The surface this nanobody covered was mostly helical: a patch of aromatic and small nonpolar side chains, bordered by polar residues and an acidic edge. It belonged to an Hpt domain protein from Pirellula sp. SH-Sr6A. Every structure and outcome described here was predicted by a model, and none was measured.

The target sequence: MLMNKKLHSPLAFDPDFTPVLIEFVSNLRLRDAAIREALRSKDLPSLRRIAHQLKGAFGAYGFPALTNLAADVERLIDSGEGLRDIAIASDRLLDAMSLVSAEPETL

The starting nanobody: EVQLVESGGGLVQPGGSLRLSCAASGGTIRNFVVGWFRQAPGKEREFVAAISGDGTFTAYADSVKGRFTISADNSKNTAYLQMNSLKPEDTAVYYCAKFDGYGTTDWGQGTLVTVSS

In silico complex, binder last:
């Protein structure tokens, strides 16, 4: 599905909020690393906490597609699914997070 | 329509502290990015700090890191900016603004902070 096209927020069209989006994208790098570490150590409570936080943040920052991906990770953990399925959903979330851009979408 | 009202500005000596409030009505701040911005006379408006409404993502301009803290109290539908170690260069009108993930941003009226001996 992904064509390596960046994901954009409507917030990027307000220049006052450009630094807000830049800091958000920068903070996502820390969350990416935390997700990878939680998967490596099989720390599902931490992974759930991060996914829950990202679910809220993506909605508020204008990335609703990523809200759904974060919610899937949280839901699979809450449902008691196996680590393989949780890792697959987490990898989909990580892939999408790598495409998040602070730049406005070019029309 | 969401309305934002800033309060807490005033005159303070260098090294002093102030807490600004941004009270929201017509919407729930948990669903917003709330930001603080400032504009000194003759300068462009600049970013100060932002928080996601659930409190989990914060951002700060380099010029205020370590001195200012943004927070949100969902029970009061209010965001706060705690400003410590104030400097004369922090003198500005401070605005809060919000973004709800879909629309354009909405801005408050501003509150004046003056840092002077």
């Amino acid at each position: 599905m992904l064509m390596n096209k960046k994901l954009h927020s409507p917030l990027a069209f307000d220049p006052d909020f450009t630094p807000v989006l830049i800091e958000f994208v920068s903070n996502l790098r820390l969350r990416d690393a935390a997700i990878r570490e939680a998967l490596r150590s099989k720390d599902l409570p931490s992974l759930r906490r991060i996914a829950h936080q990202l679910k809220g943040a993506f909605g508020a920052y204008g990335f609703p597609a990523l809200t759904n991906l974060a919610a899937d990770v949280e839901r699979l953990i809450d449902s008691g699914e196996g680590l393989r399925d949780i890792a697959i959903a987490s990898d989909r979330l990580l892939d999408a997070m790598s495409l998040v851009s602070a730049e406005p979408e070019t029309l | 329509e969401v309305q934002l009202v800033e309060s807490g500005g005033g005159l303070v000596q260098p090294g002093g502290s102030l807490r600004l409030s941004c009270a929201a009505s017509g919407g729930t701040i948990r669903n917003f990015v709330v930001g603080w911005f400032r504009q000194a006379p003759g300068k462009e408006r600049e970013f100060v700090a932002a928080i996601s409404g659930d409190g989990t993502f914060t951002a700060y301009a380099d010029s205020v890191k370590g001195r200012f803290t943004i927070s949100a109290d969902n029970s009061k539908n209010t965001a706060y900016l705690q400003m410590n170690s104030l400097k004369p260069e922090d003198t500005a009108v401070y605005y809060c603004a919000k973004f709800d993930g879909y629309g354009t941003t909405d801005w408050g009226q501003g509150t004046l902070v003056t840092v002077s001996s």

Numbering runs sequentially along each chain, without an antibody scheme, and residues belong to the binder unless marked as the target's. At the start, F57 in CDR2 lay against target F24, N27, L28, R31, L54 and A57, while V33 in CDR1 met target A60 and Y61. CDR3 reached toward target P10, L11 and D14, and framework R45 formed a salt bridge with target D16. Each trial altered the best design so far, called the reference, and was compared with it.

Trial 1 was F32->H + F57->Y + Y102->Q. Unlike the well-packed F57, F32 in CDR1 only grazed target A60, and Y102 in CDR3 only grazed target P10. The variant underperformed the reference by a wide margin in silico. The model could not place it reliably on the target, leaving no contacts to interpret and no way to single out a substitution.

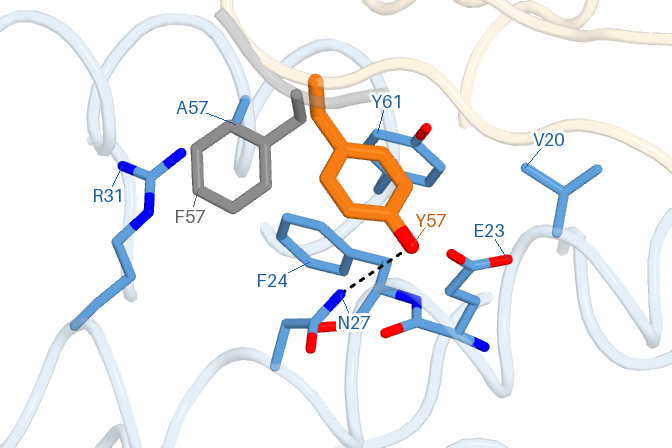
F57->Y among target F24, N27, R31, A57 and Y61, with the old side chain in gray, the new one in orange and target residues in blue. In every panel, a dashed line is a polar contact in that particular model; the text goes by what most predictions agree on, which may be fewer bonds.

Trial 2 made N31->Y in CDR1, where the asparagine had lightly touched target A60. By the model, this design was more likely to bind, and it became the reference. The tyrosine touched target A60 just as lightly. Elsewhere, V33 gained packing against target F17 as F37 and T105 lost it, and F57 reached target Y61. The benefit may have come from a small resettling of the interface.

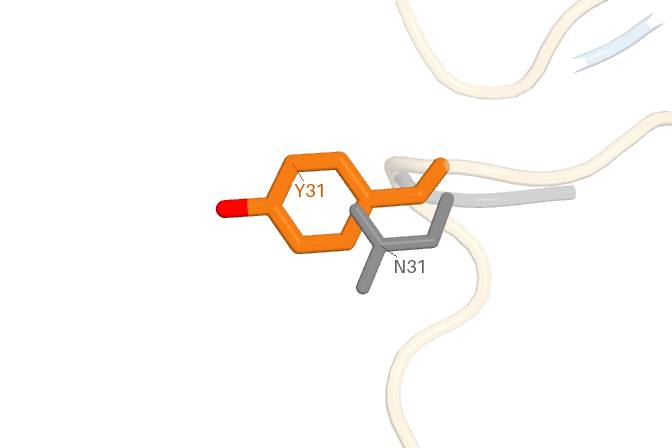
N31->Y, with no target residue near enough to be drawn.

In trial 3, D54->S replaced a CDR2 aspartate that skimmed target Q53, G56 and A57. The result was far less likely to bind, by the model. No dependable bound arrangement emerged, and the aspartate's faint contacts did not explain so large a loss. Its charge or its influence on the loop's shape may have mattered.

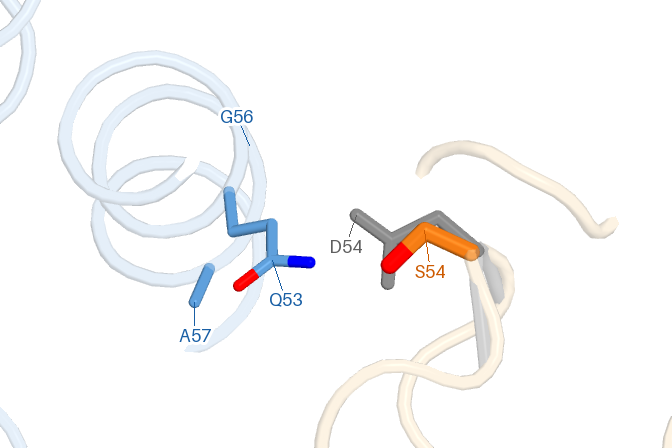
D54->S, laid onto the earlier design's pose, beside target Q53, G56 and A57.

Trial 4 combined S52->L + G101->K. S52 in CDR2 had brushed target Y61, and G101 in CDR3 had sat loosely by target P10, L11, G59, A60 and G62. The pair outperformed the reference in silico and was carried forward. L52 packed against target A57, while K101 lay along target L11 and G62 and hydrogen bonded to the backbone of target G59. F57 exchanged target N27 and Y61 for Q53, and T56 lost its backbone hydrogen bond to target R31. The longer side chains plausibly filled spare space, though their effects could not be separated.

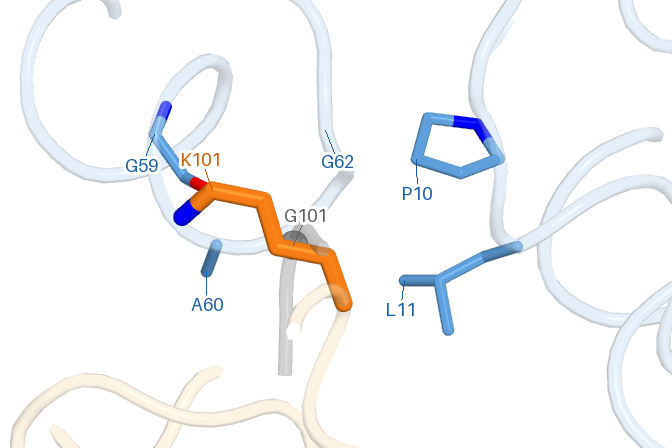
G101->K with target P10, L11, G59, A60 and G62.

Trial 5 was V33->L + T58->N + T105->Y. V33 had nestled against target F17, A60 and Y61, T58 in CDR2 had just reached target N27, and T105 in CDR3 had hydrogen bonded to target D14. In silico, the combination underperformed badly. Its position on the target was uncertain. Crowding at position 33 or loss of the hydrogen bond could have been responsible, but neither substitution was tested alone.

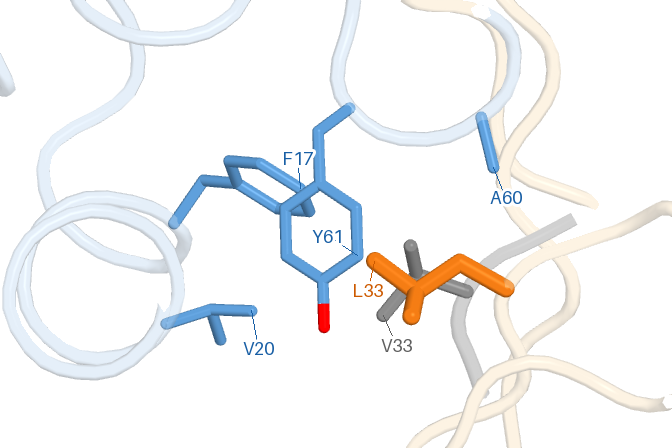
V33->L with target F17, V20, A60 and Y61.

Trial 6 introduced Y31->L + A59->K + D100->Y. A59 in CDR2 had rested on target E23, whereas Y31 and CDR3's D100 had made only glancing contact with target A60 and L11, respectively. The model rated this variant much less likely to bind. It gave no trustworthy complex, so the cause stayed unknown. A lysine near target E23 might look attractive, but an opposite charge helps only if the side chain has room.

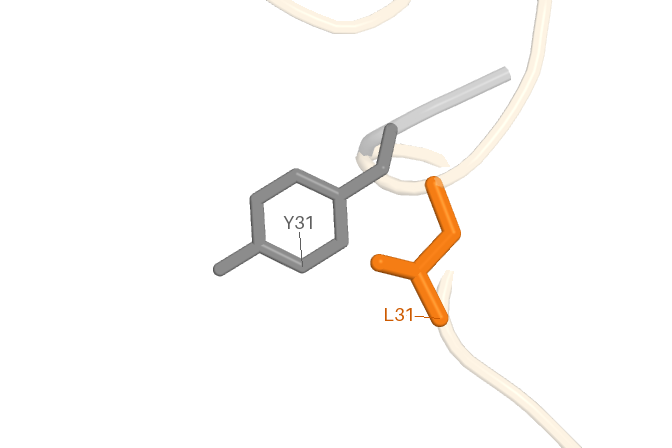
Y31->L, laid onto the earlier design's pose, with no target residue close enough to show.

Trial 7 made K101->G + T104->S + T105->K, all in CDR3. K101 had engaged target L11, G59 and G62, T104 had no lasting partner, and T105 had its hydrogen bond to target D14. This design outperformed the reference in silico and took its place. K105 packed against target D14 and formed salt bridges with target D14 and D16, while G101 returned to loose contact and S104 found no steady partner. L52 gained target Y61 and F57 regained target N27 and Y61, although K65 lost a salt bridge to target E23. A positive charge on the acidic edge seemed the likeliest benefit, but no variant isolated it.

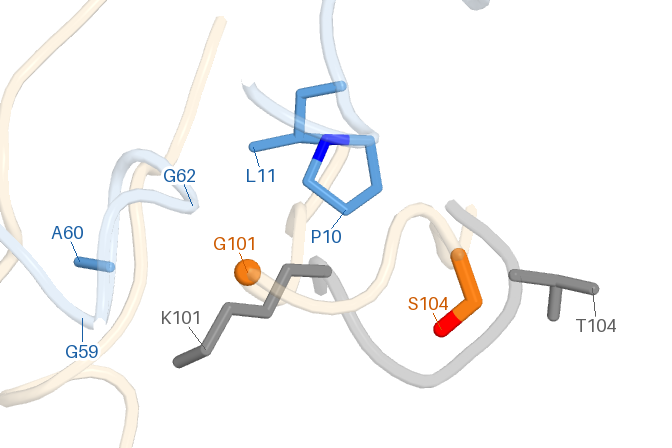
K101->G + T104->S with target P10, L11, G59, A60 and G62.

Trial 8 was L52->A + G101->S + S104->T. L52 had leaned on target A57 and Y61, G101 had hovered by target L11, G62 and their neighbours, and S104 had no stable contact. The variant was less likely to bind, by the model. A52 kept target Y61 but lost target A57, and F57 lost its packing on target Y61. With contacts at 101 and 104 unchanged, the shortened side chain at 52 was the main suspect.

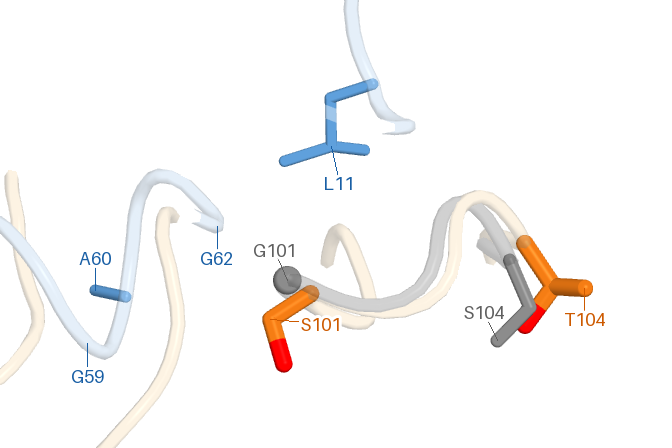
G101->S + S104->T with target L11, G59, A60 and G62.

In trial 9, Y31->G + F32->Y + G101->A altered the CDR1 residues that grazed target A60, along with the glycine near target L11 and G62. Predicted performance was about the same, and the reference stayed. The new residues kept the same faint contacts, though L52 no longer packed on target Y61. The tyrosine ring at 31 therefore seemed dispensable, at least in this combination.

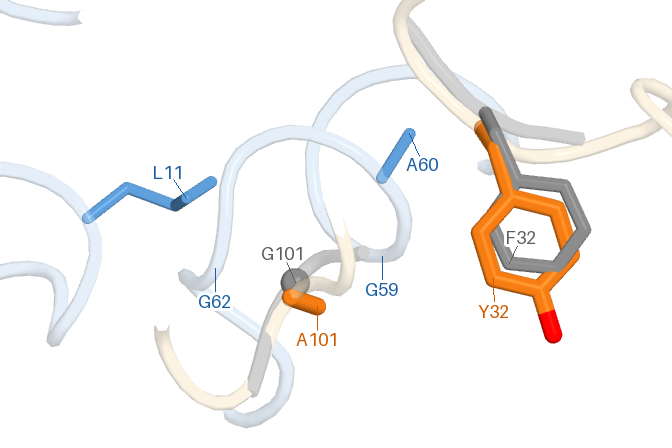
G101->A + F32->Y with target L11, G59, A60 and G62.

Trial 10 paired F32->W + G103->L. F32 had brushed target A60, and G103 in CDR3 had brushed target P10 and L11. Together the substitutions underperformed in silico. L103 packed against target P10, while W32 had no persistent contact. The tryptophan may have fitted poorly, or CDR3 may have needed the flexibility of glycine.

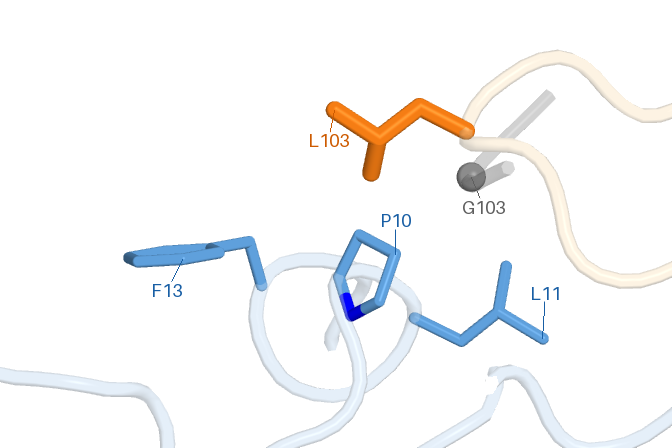
G103->L with target P10, L11 and F13.

Trial 11 tested F57->Y alone. The phenylalanine had packed against target F24, N27, R31, A57 and Y61, with a backbone hydrogen bond to that tyrosine. By the model, the added hydroxyl left the design less likely to bind. Y57 retained target F24, R31 and A57 and gained a hydrogen bond to the arginine, but lost target N27 and Y61. Accommodating the polar group probably shifted the ring, costing more than the new bond returned.

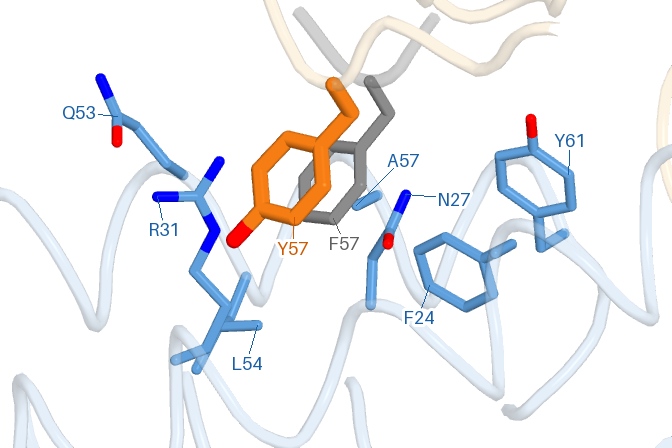
F57->Y with target F24, N27, R31, Q53, L54, A57 and Y61.

Trial 12 made Y102->V, where the ring had only skimmed target P10. The variant ran about level with the reference in silico and was not kept. Valine made the same light contact, suggesting that the ring added little.

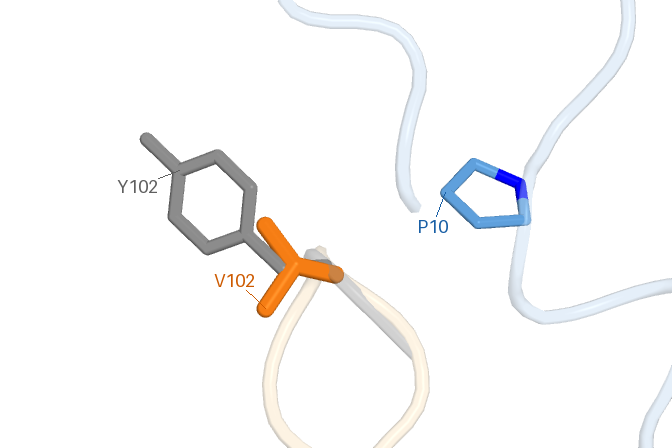
Y102->V beside target P10.

Trial 13 was L52->A + G103->S, replacing the leucine on target A57 and Y61 and the glycine that grazed target P10 and L11. It underperformed heavily in silico. A52 held only target Y61, S103 had no steady contact, and F57 again lost its packing on target Y61. New packing of F37 on target F17, and of K105 on target D16 and F17, did not compensate. Both positions had also changed in earlier losing trials, so either or both could have contributed.

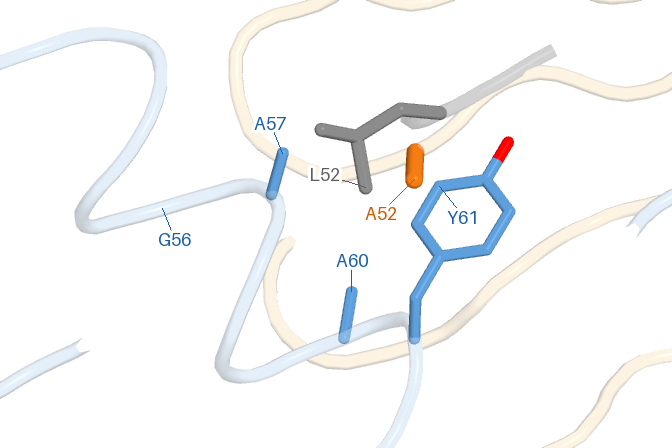
L52->A with target G56, A57, A60 and Y61.

In trial 14, G101->I replaced the glycine lying loosely by target P10, L11, G59, A60 and G62. The model found the design about as likely to bind as the reference, which stayed. I101 packed against target L11 and G62. That packing may have been worth little, or been offset by the constraint of a branched side chain in the loop.

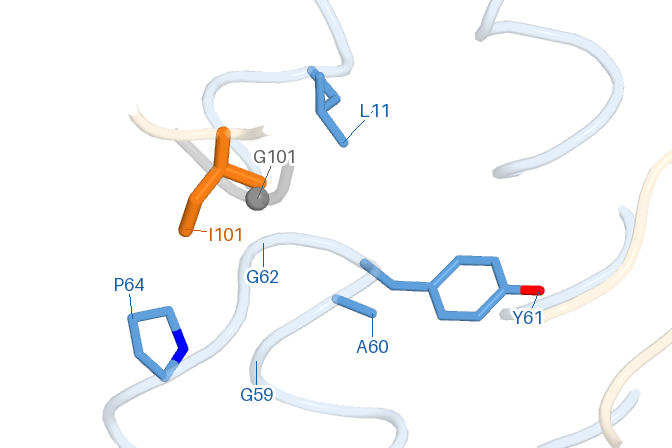
G101->I with target L11, G59, A60, Y61, G62 and P64.

Trial 15, Y102->R, returned to the tyrosine at the edge of target P10. The computed outcome hardly moved, and the reference was retained. Arginine also just brushed the proline, and its charge apparently found no partner.

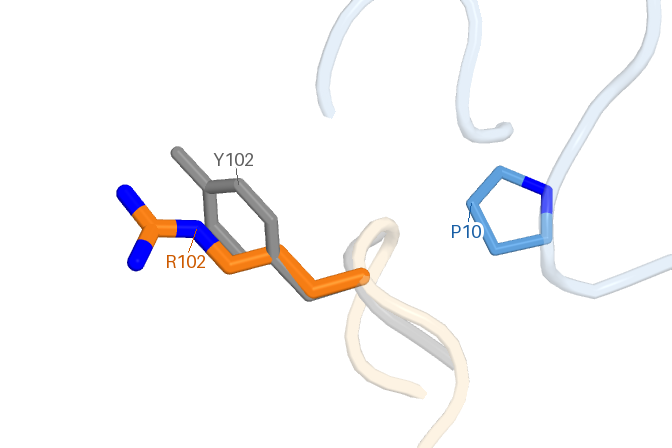
Y102->R beside target P10.

Trial 16 made Y102->L at the same light contact with target P10. It neither outperformed nor underperformed in silico and was not adopted. Leucine grazed the proline too, consistent with a position that contributed little to the interface.

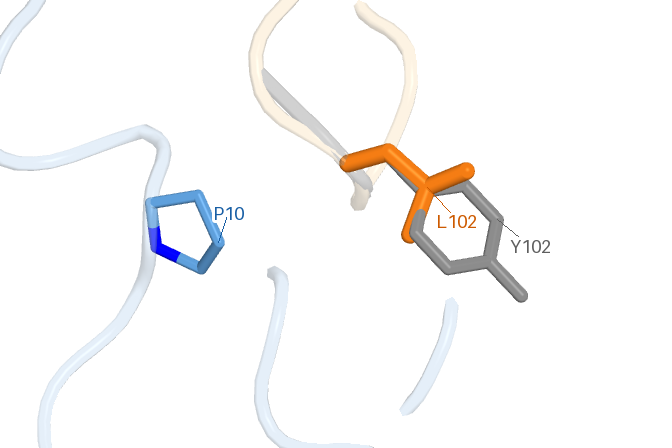
Y102->L beside target P10.

The best design overall came from trial 7. It differed from the start by N31->Y + S52->L + T104->S + T105->K and was, by the model, far more likely to bind, with a confidently predicted interface.

Its sequence: EVQLVESGGGLVQPGGSLRLSCAASGGTIRYFVVGWFRQAPGKEREFVAAILGDGTFTAYADSVKGRFTISADNSKNTAYLQMNSLKPEDTAVYYCAKFDGYGSKDWGQGTLVTVSS

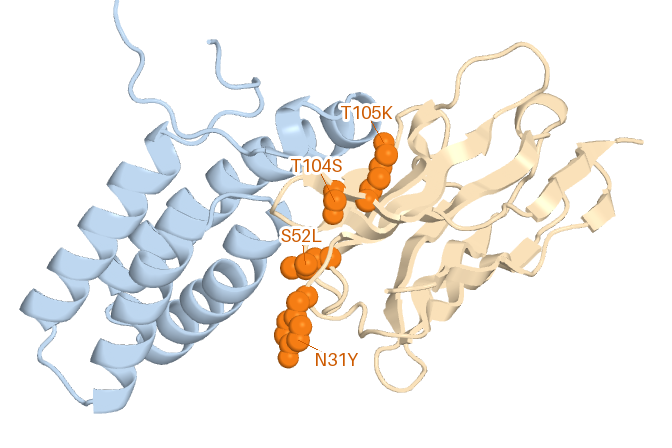
The whole final complex, with the target in pale blue, the binder in pale orange and the side chains that differ from the start as orange spheres.

Against this target, the predictions favored close nonpolar packing in the middle and positive charge at the acidic edge. Phenylalanine suited position 57, against target F24, N27, R31, A57 and Y61, with leucine at 52 sharing target A57 and Y61 and valine at 33 meeting target F17, A60 and Y61. F47 and A50 on target V20, and F99 on target L11, D16 and F17, extended the packing but were never varied. At the edge, the favored design placed lysine at 105 against target D14 and D16, with the untested framework residues F37, R45 and W107 also gathered around target D16.

The predictions argued most directly against tyrosine at 57 and serine in place of D54. Shrinking L52, replacing G103 and enlarging V33 also looked risky, though only on the evidence of combined substitutions. Positions 101 and 102 accepted quite different side chains with little predicted effect, so the model favored preserving the nonpolar center and the salt bridges over adding contacts at that part of CDR3.